The target is the DNA-binding transcriptional repressor PuuR from the Bacteroidota/Chlorobiota group, or possibly one domain of it: MIPRKKQKKMNNQLNKVLIDSYMESKAGFPYINKEDVTFVDVKNIMPYGKEVAVFNGFENNSNVSFFLCDFSPGIGPKKHRHPYEETFIVLEGEMEAKVDGKTYIVKEGNIMVVPAGKWHEFTNKTDKKIKTVNIHPVAVMDTEWYDDQSV

The starting design is a helical minibinder of 71 residues: SGILKYMTNQQQLQRFMSLLQAHIDTDDPKEQRAIAAEIEKLKDFLAAHDDPIKQHLARKAEKALRIIAEN

Predicted complex (target, then binder):
């Protein structure tokens, strides 16, 4: 019999996977018809307000997902990772990223690729908005938040 | 279970969720091992397809198996 504390920790981790799966189940998986052109208005994919648009490939006839980010000074995602690489294109401004604790400055016109499994976070440390495209090479995104391990 | 090839992606996700819930609901290590084996069979089936939804579901199942193996 697994000790009670180890079983509770395991079940907390498994419950997070179950909750994510439930949310995906409610969203459904649309039929992908490769012959049809799909049009998406960016205004219709902004669940977090006007600073972030979320393109989920699985609901838009695509094998790729991405974020369109327009971040104010001091804004950026907390530490997280994916089971695949993530590609960041900096269209305007400058982004400070930390990848497994090492700091990178990603300037306008640069592309950064974060390998699968590496913990990363980034912040707009400038006094102007930054614009990025954050590409996930999958129809369904998969994010593990560092702070979820403690809860 | 031998009908995995006839299930839709939504039904595969529902089966994964049922297996995961069953693993959470039992304290019996023998039952937990049997359920983990079913999750592994589902993962292997999903991973064998070139369908991006099936590939995602396979990665989700692999994540659950890693959690189980590490605890």
């Amino acid at each position: 019999m697994i000790p009670r504390k180890k079983q509770k920790k395991m079940n907390n981790q498994l419950n997070k996977v179950l909750i994510d799966s439930y949310m995906e189940s409610k969203a459904g998986f649309p039929y992908i018809n490769k012959e049809d052109v799909t049009f998406v208005d960016v205004k219709n994919i902004m669940p977090y307000g006007k600073e972030v648009a979320v393109f989920n490939g699985f609901e838009n006839n695509s094998n790729v997902s991405f974020f369109l980010c327009d971040f104010s000074p001091g804004i950026g995602p907390k530490k997280h990772r994916h089971p695949y690489e993530e590609t960041f294109i900096v269209l305007e401004g400058e982004m400070e990223a930390k990848v497994d604790g090492k700091t990178y400055i990603v300037k306008e016109g640069n592309i950064m690729v974060v390998p699968a499994g590496k913990w990363h976070e980034f912040t707009n440390k400038t006094d102007k908005k930054i614009k990025t495209v954050n590409i996930h090479p999958v129809a369904v995104m998969d994010t593990e938040w560092y702070d979820d391990q403690s809860v | 279970s031998g009908i995995l090839k006839y299930m839709t992606n939504q039904q595969q996700l529902q089966r994964f969720m049922s297996l995961l819930q069953a693993h959470i609901d039992t304290d019996d290590p023998k039952e937990q091992r049997a359920i983990a084996a079913e999750i592994e069979k589902l993962k292997d089936f999903l991973a064998a397809h070139d369908d991006p939804i099936k590939q995602h579901l396979a990665r989700k199942a692999e994540k659950a198996l890693r959690i189980i193996a590490e605890n």

The binder's first and third helices lie against a helical stretch near the target's N-terminus. There the target presents nonpolar Met10, Leu14, Val17 and Leu18, followed by polar Glu24 and Ser25 and, in a loop, Phe29. All structures and outcomes described here come from computation, with no affinity measured. Each candidate carries one or more swaps in the binder and is compared with the template, the best design so far.

## Candidate 1: position 59

Arg59→Trp replaces a third-helix residue that touches target Pro83. The swap is predicted to be neutral. The indole spreads over target Arg81, His82 and Pro83, but the broader contact brings no evident gain, and the template keeps arginine.

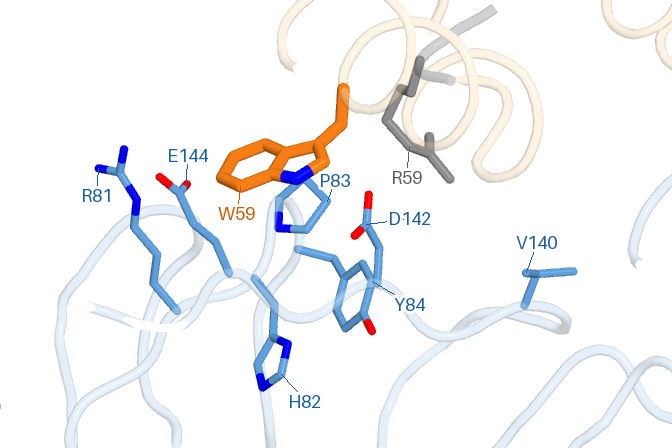
Arg59→Trp beside target Arg81, His82 and Pro83, with the old side chain gray, the new one orange and target residues blue. Throughout, dashed lines are the polar contacts of just the one model drawn; the text follows the consensus of the predictions, so the two can differ.

## Candidate 2: position 71

Asn71→Gln lengthens the binder's last residue, which rests on target Met10 and hydrogen-bonds to Gln13. The modelled interaction is essentially unchanged. Glutamine makes both contacts too, suggesting that either amide can reach. Asparagine stays.

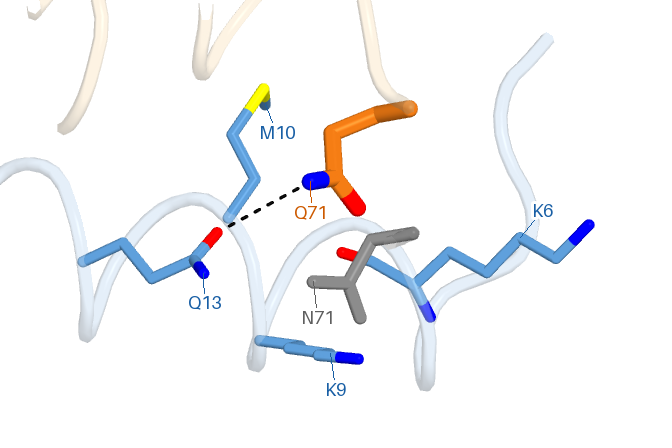
Asn71→Gln near target Met10 and Gln13.

## Candidate 3: position 26

Thr26→Lys alters a loop residue whose backbone hydrogen-bonds to target Gln7. The candidate comes out level in the prediction and is not adopted. The bond persists, as expected of one that does not use the side chain.

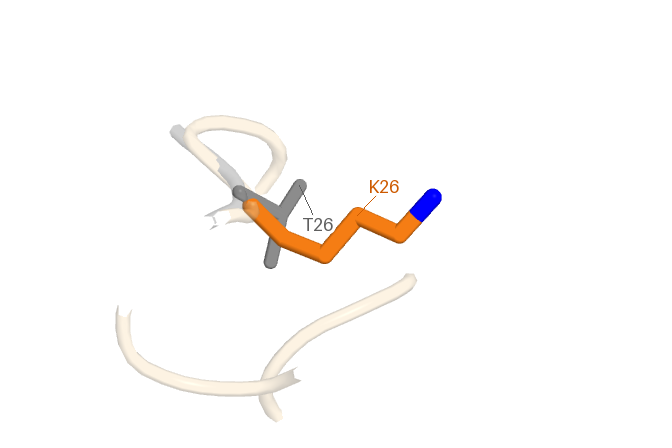
Thr26→Lys, with the old binder overlaid on the new pose and no target residue close enough to draw.

## Candidate 4: position 68

Ile68→Glu puts a carboxylate where the third helix meets target Leu14. This is computed to be unfavorable, and the binder can no longer be placed reliably. A charge probably makes a poor partner for leucine, which offers nothing to replace the water it would shed.

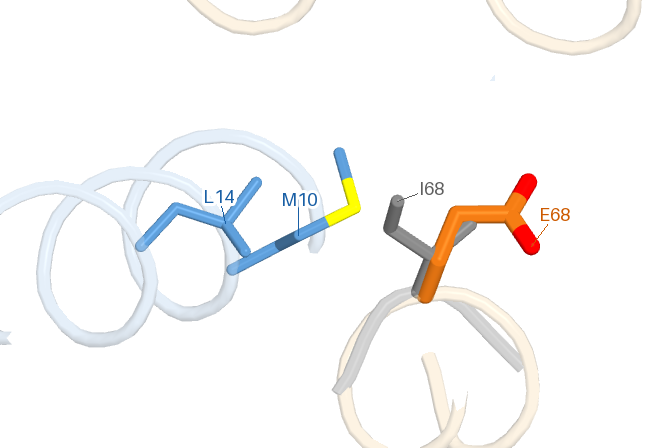
Ile68→Glu near target Met10 and Leu14, overlaid on the template's pose.

## Candidate 5: positions 20 and 29

Leu20→Met/Pro29→Gln changes a first-helix contact with target Val17 and Leu18, and a second-helix contact with target Met1. The pair comes out behind in the prediction. The methionine touches target Leu14 and Val17 but leaves Leu18, while the glutamine reaches target Met1 and Ile2. Losing Leu18 may matter, although the two swaps cannot be judged separately.

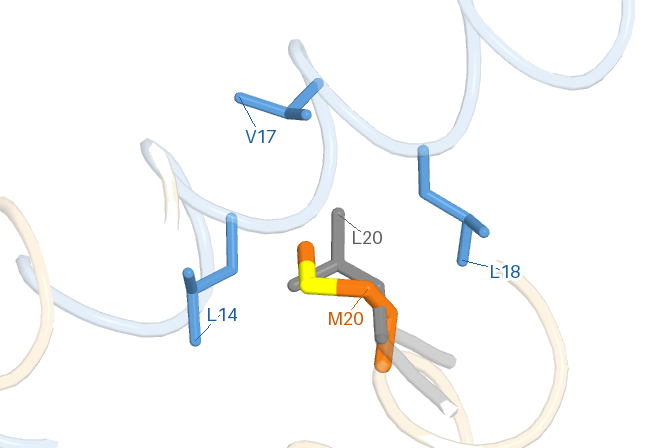
Leu20→Met among target Leu14, Val17 and Leu18.

## Candidate 6: positions 20 and 64

Leu20→Phe/Ala64→Val enlarges both the leucine against target Val17 and Leu18 and a third-helix alanine that grazes target Leu14. The modelled interaction gets much weaker, and no dependable pose emerges. Both replacements are nonpolar, so shape is the likelier problem, at either position or both.

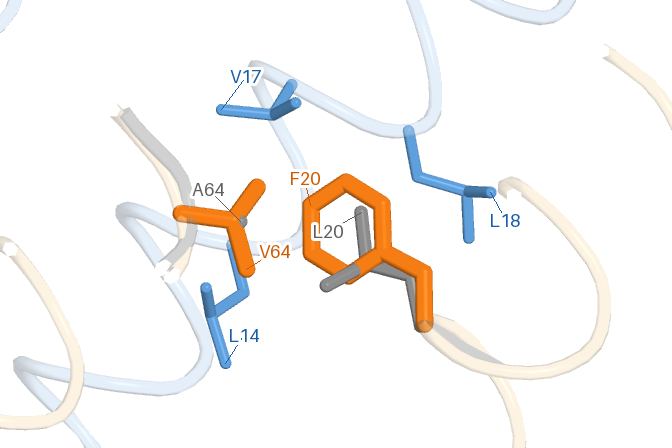
Leu20→Phe/Ala64→Val by target Leu14, Val17 and Leu18, overlaid on the template's pose.

## Candidate 7: position 64

Ala64→Asp changes only the alanine that brushes target Leu14. It is predicted to be strongly deleterious, leaving the binder's placement uncertain. Even a position with little contact can matter: aspartate would bring an unpaired charge to a hydrophobic surface, and it also favors helices less than alanine does.

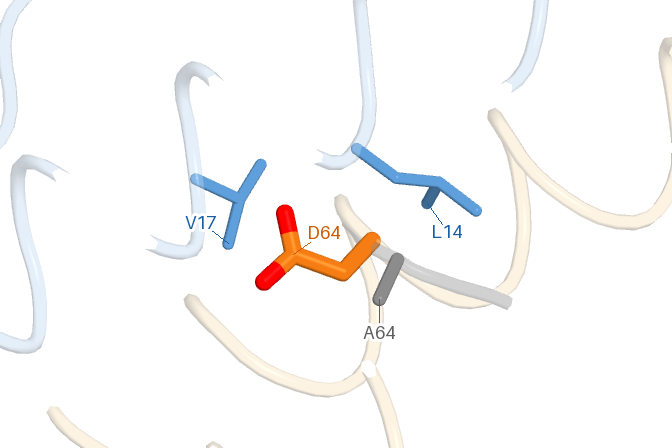
Ala64→Asp near target Leu14 and Val17, overlaid on the template's pose.

## Candidate 8: positions 53 and 64

Ile53→Glu/Ala64→Ser makes two third-helix residues polar, one lying against target Phe29 and the other just reaching target Leu14. The combination is computed to be unfavorable and yields no trustworthy pose. A hydroxyl may sit poorly beside Leu14, but the serine's effect cannot be separated from the glutamate's.

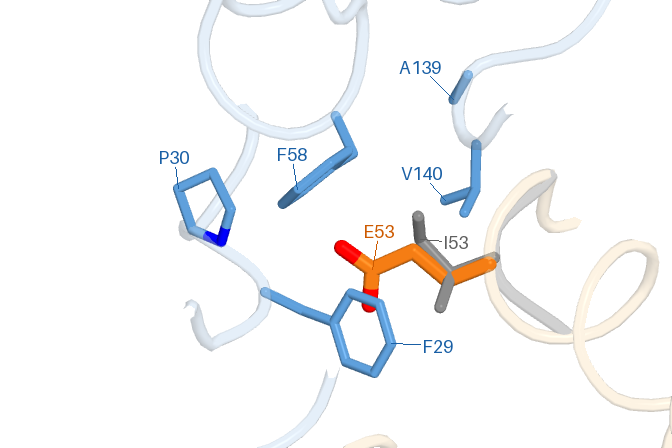
Ile53→Glu near target Phe29 and Val140, overlaid on the template's pose.

## Candidate 9: positions 16 and 67

Phe16→Leu/Ile67→Phe removes a ring that touches target Val17 and introduces one where isoleucine meets target Gln13 and Leu14. In the prediction, this candidate falls behind. The leucine has no persistent target contact, while the new phenylalanine keeps the isoleucine's partners and adds Val17. Binder Lys60 also takes over from Lys63 against Val17. Covering that valine from the third helix may not make up for losing the first helix's ring.

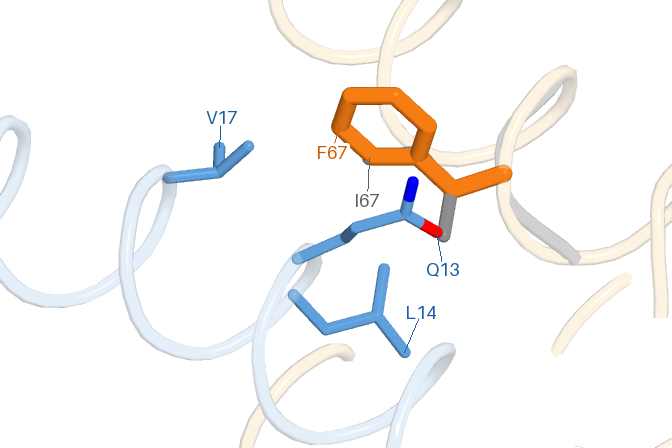
Ile67→Phe beside target Gln13, Leu14 and Val17, with the old binder overlaid on the new pose.

## Candidate 10: positions 13 and 64

Leu13→Tyr/Ala64→Trp installs two aromatics. The leucine nestles among target Ser21, Glu24, Ser25 and Phe29, and the alanine skims target Leu14. The modelled interaction weakens sharply, with no well-defined arrangement of the chains. Either rigid ring could crowd the interface.

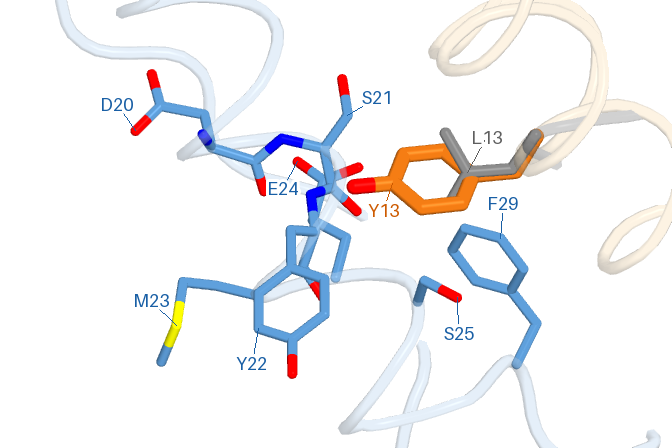
Leu13→Tyr among target Ser21, Glu24, Ser25 and Phe29, overlaid on the template's pose.

## Candidate 11: positions 24 and 27

Ile24→Glu/Asp27→Asn replaces a first-helix residue set against target Asn11, Leu14 and Asn15, and a loop residue in marginal contact with target Met1 and Gln7. The pair is predicted to be deleterious, and the pose becomes unreliable. Charge beside Leu14 is again a plausible cause, though the loop swap may contribute.

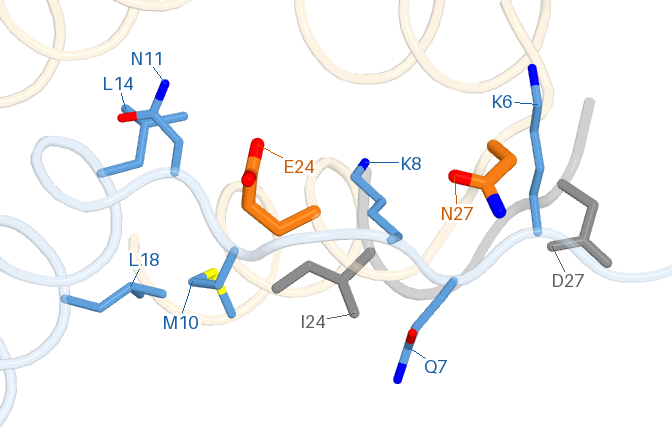
Ile24→Glu/Asp27→Asn near target Gln7, Asn11 and Leu14.

## Candidate 12: position 20

Leu20→Gln substitutes an amide of similar size for the leucine on target Val17 and Leu18. The candidate comes out far behind in the prediction and lacks a convincing pose. Those hydrocarbon side chains cannot satisfy an amide's hydrogen bonds, so this single swap points to a need for nonpolar character.

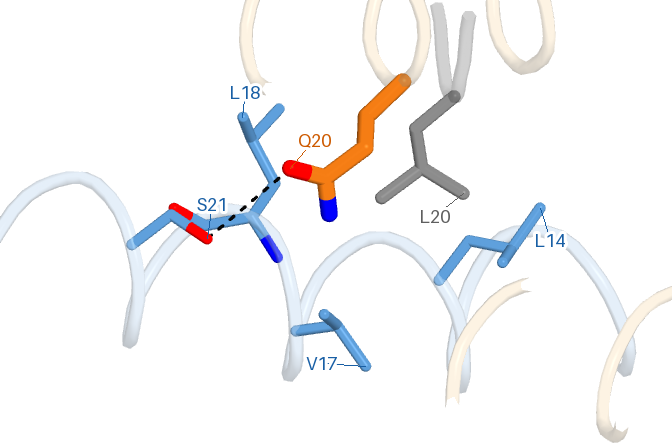
Leu20→Gln near target Val17 and Leu18.

## Candidate 13: position 45

Phe45→Tyr adds a hydroxyl to a second-helix residue with no regular target contact. The predicted effect is neutral, and phenylalanine stays. Tyrosine likewise remains off the interface. Elsewhere, binder Ile24 gains a backbone hydrogen bond to target Asn11 and binder Lys60 a salt bridge to target Asp20, without apparent benefit.

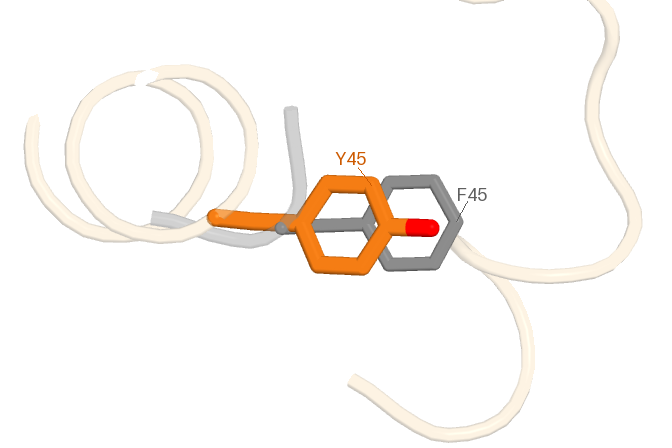
Phe45→Tyr, with no target residue close enough to draw.

## Candidate 14: positions 21 and 24

Gln21→Asn/Ile24→Phe shortens a residue touching target Leu18 and enlarges the one against target Asn11, Leu14 and Asn15. This is computed to be highly unfavorable, and the binder finds no reliable placement. The ring may be too bulky, or asparagine may weaken the helix.

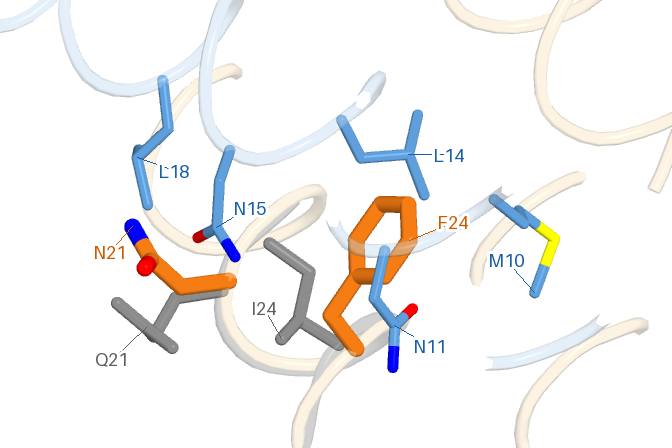
Gln21→Asn/Ile24→Phe by target Asn11, Leu14, Asn15 and Leu18, overlaid on the template's pose.

## Candidate 15: position 20

Leu20→Tyr places a phenol where leucine meets target Val17 and Leu18. The modelled interaction becomes far weaker, and the pose is in doubt. Together with the methionine, phenylalanine and glutamine candidates, this suggests a snug hydrophobic space suited to leucine's branched shape.

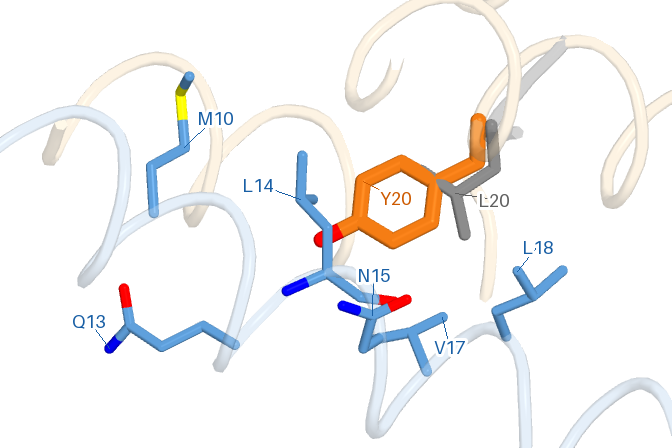
Leu20→Tyr near target Leu14, Val17 and Leu18, overlaid on the template's pose.

## Candidate 16: positions 27 and 53

Asp27→Ser/Ile53→Asp removes a loop charge at the fringe of target Met1 and Gln7, and adds a charge where isoleucine touches target Phe29. The pair comes out ahead in the prediction and becomes the template.

Neither new residue holds a lasting target contact, but the binder shifts. Its Met17 trades target Ser21 for Phe58, its Ser18 hydrogen-bonds to target Glu59, and its Gln21 meets target Asn56. Binder Gln10 loses its bond to the backbone of target Ser25, and binder Leu13 leaves target Glu24. The gain probably comes from this new seating, although the contacts do not reveal which swap causes it. Since glutamate at position 53 belonged to an unfavorable pair, acidity there is no general recipe.

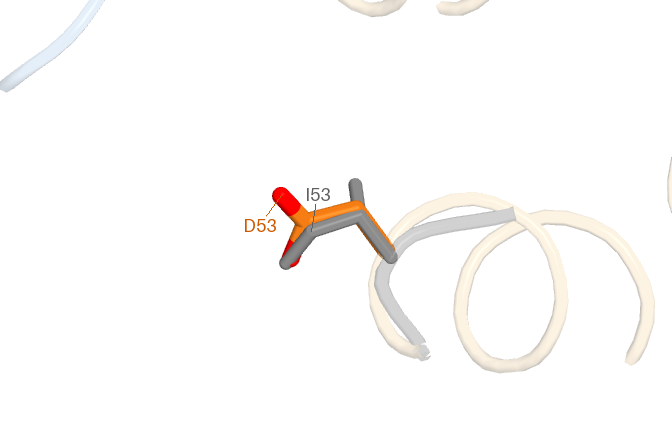
Ile53→Asp, with the old binder overlaid on the new pose and no target residue close enough to draw.

## Candidate 17: position 25

Asp25→Ile changes a first-helix residue that, in the shifted template, lies against target Pro47 and Tyr48 and hydrogen-bonds to the tyrosine. The modelled interaction gets much stronger, and the swap is carried forward.

Isoleucine instead settles on target Val54 and Phe67, both in strands. Binder Met17 adds target Val140 and binder Glu31 meets target Tyr48, while binder Gln21 leaves target Leu18. Burying a branched hydrocarbon against this second nonpolar patch probably outweighs the lost hydrogen bond, and it avoids the cost of stripping water from a carboxylate.

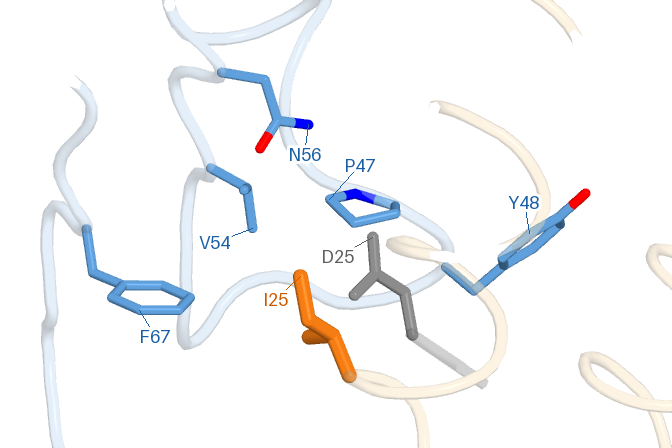
Asp25→Ile among target Pro47, Tyr48, Val54 and Phe67.

## Candidate 18: positions 10 and 64

Gln10→Leu/Ala64→Met alters two light contacts, the glutamine's with target Phe29 and the alanine's with target Leu14 and Val17. Together they are predicted to be neutral, so the template stands. The leucine and binder Met17 now rest on Phe29, while the new methionine meets Leu14 and binder Ile68 loses it. Gains and losses may cancel. In this setting, at least, position 64 can accommodate a larger, flexible, nonpolar residue.

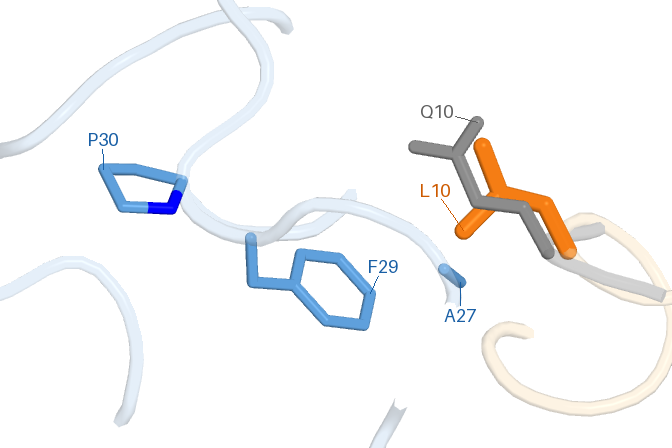
Gln10→Leu near target Ala27, Phe29 and Pro30.

## What the target wants

The best design is candidate 17, which carries Asp25→Ile/Asp27→Ser/Ile53→Asp and comes out far ahead of the start in the prediction, with a confidently modelled interface: SGILKYMTNQQQLQRFMSLLQAHIITSDPKEQRAIAAEIEKLKDFLAAHDDPDKQHLARKAEKALRIIAEN

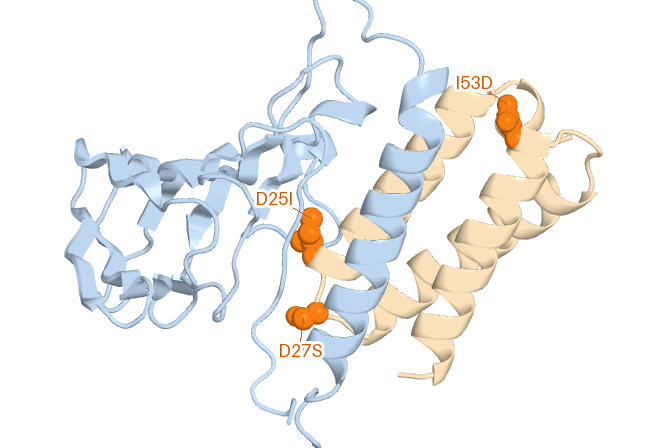
The final complex, with the target pale blue, the binder pale orange and side chains that differ from the start as orange spheres.

The predictions favor nonpolar coverage of two target patches. On the helical patch of Leu14, Val17 and Leu18, they favor binder Leu20 and Ile68, supported by Phe16, Ile24 and Ile67, whose swaps were tested only in pairs. On the strand patch of Val54 and Phe67, they favor isoleucine at binder position 25, the clearest single gain. Binder Met17, never varied, links target Leu18 and Tyr22 with Phe58 and Val140.

Polar contacts border this core in the model: binder His56 and Lys60 pair with target Glu24, binder Ser18 with target Glu59, and binder Asn71 with target Gln13. Binder positions 26, 45, 59 and 71 accept the swaps tried without predicted gain. The predictions argue against acidic residues at binder positions 25, 64 and 68, and against polar or aromatic replacements for Leu20. They favor aliphatic side chains that fit each patch closely, with charges kept to the rim.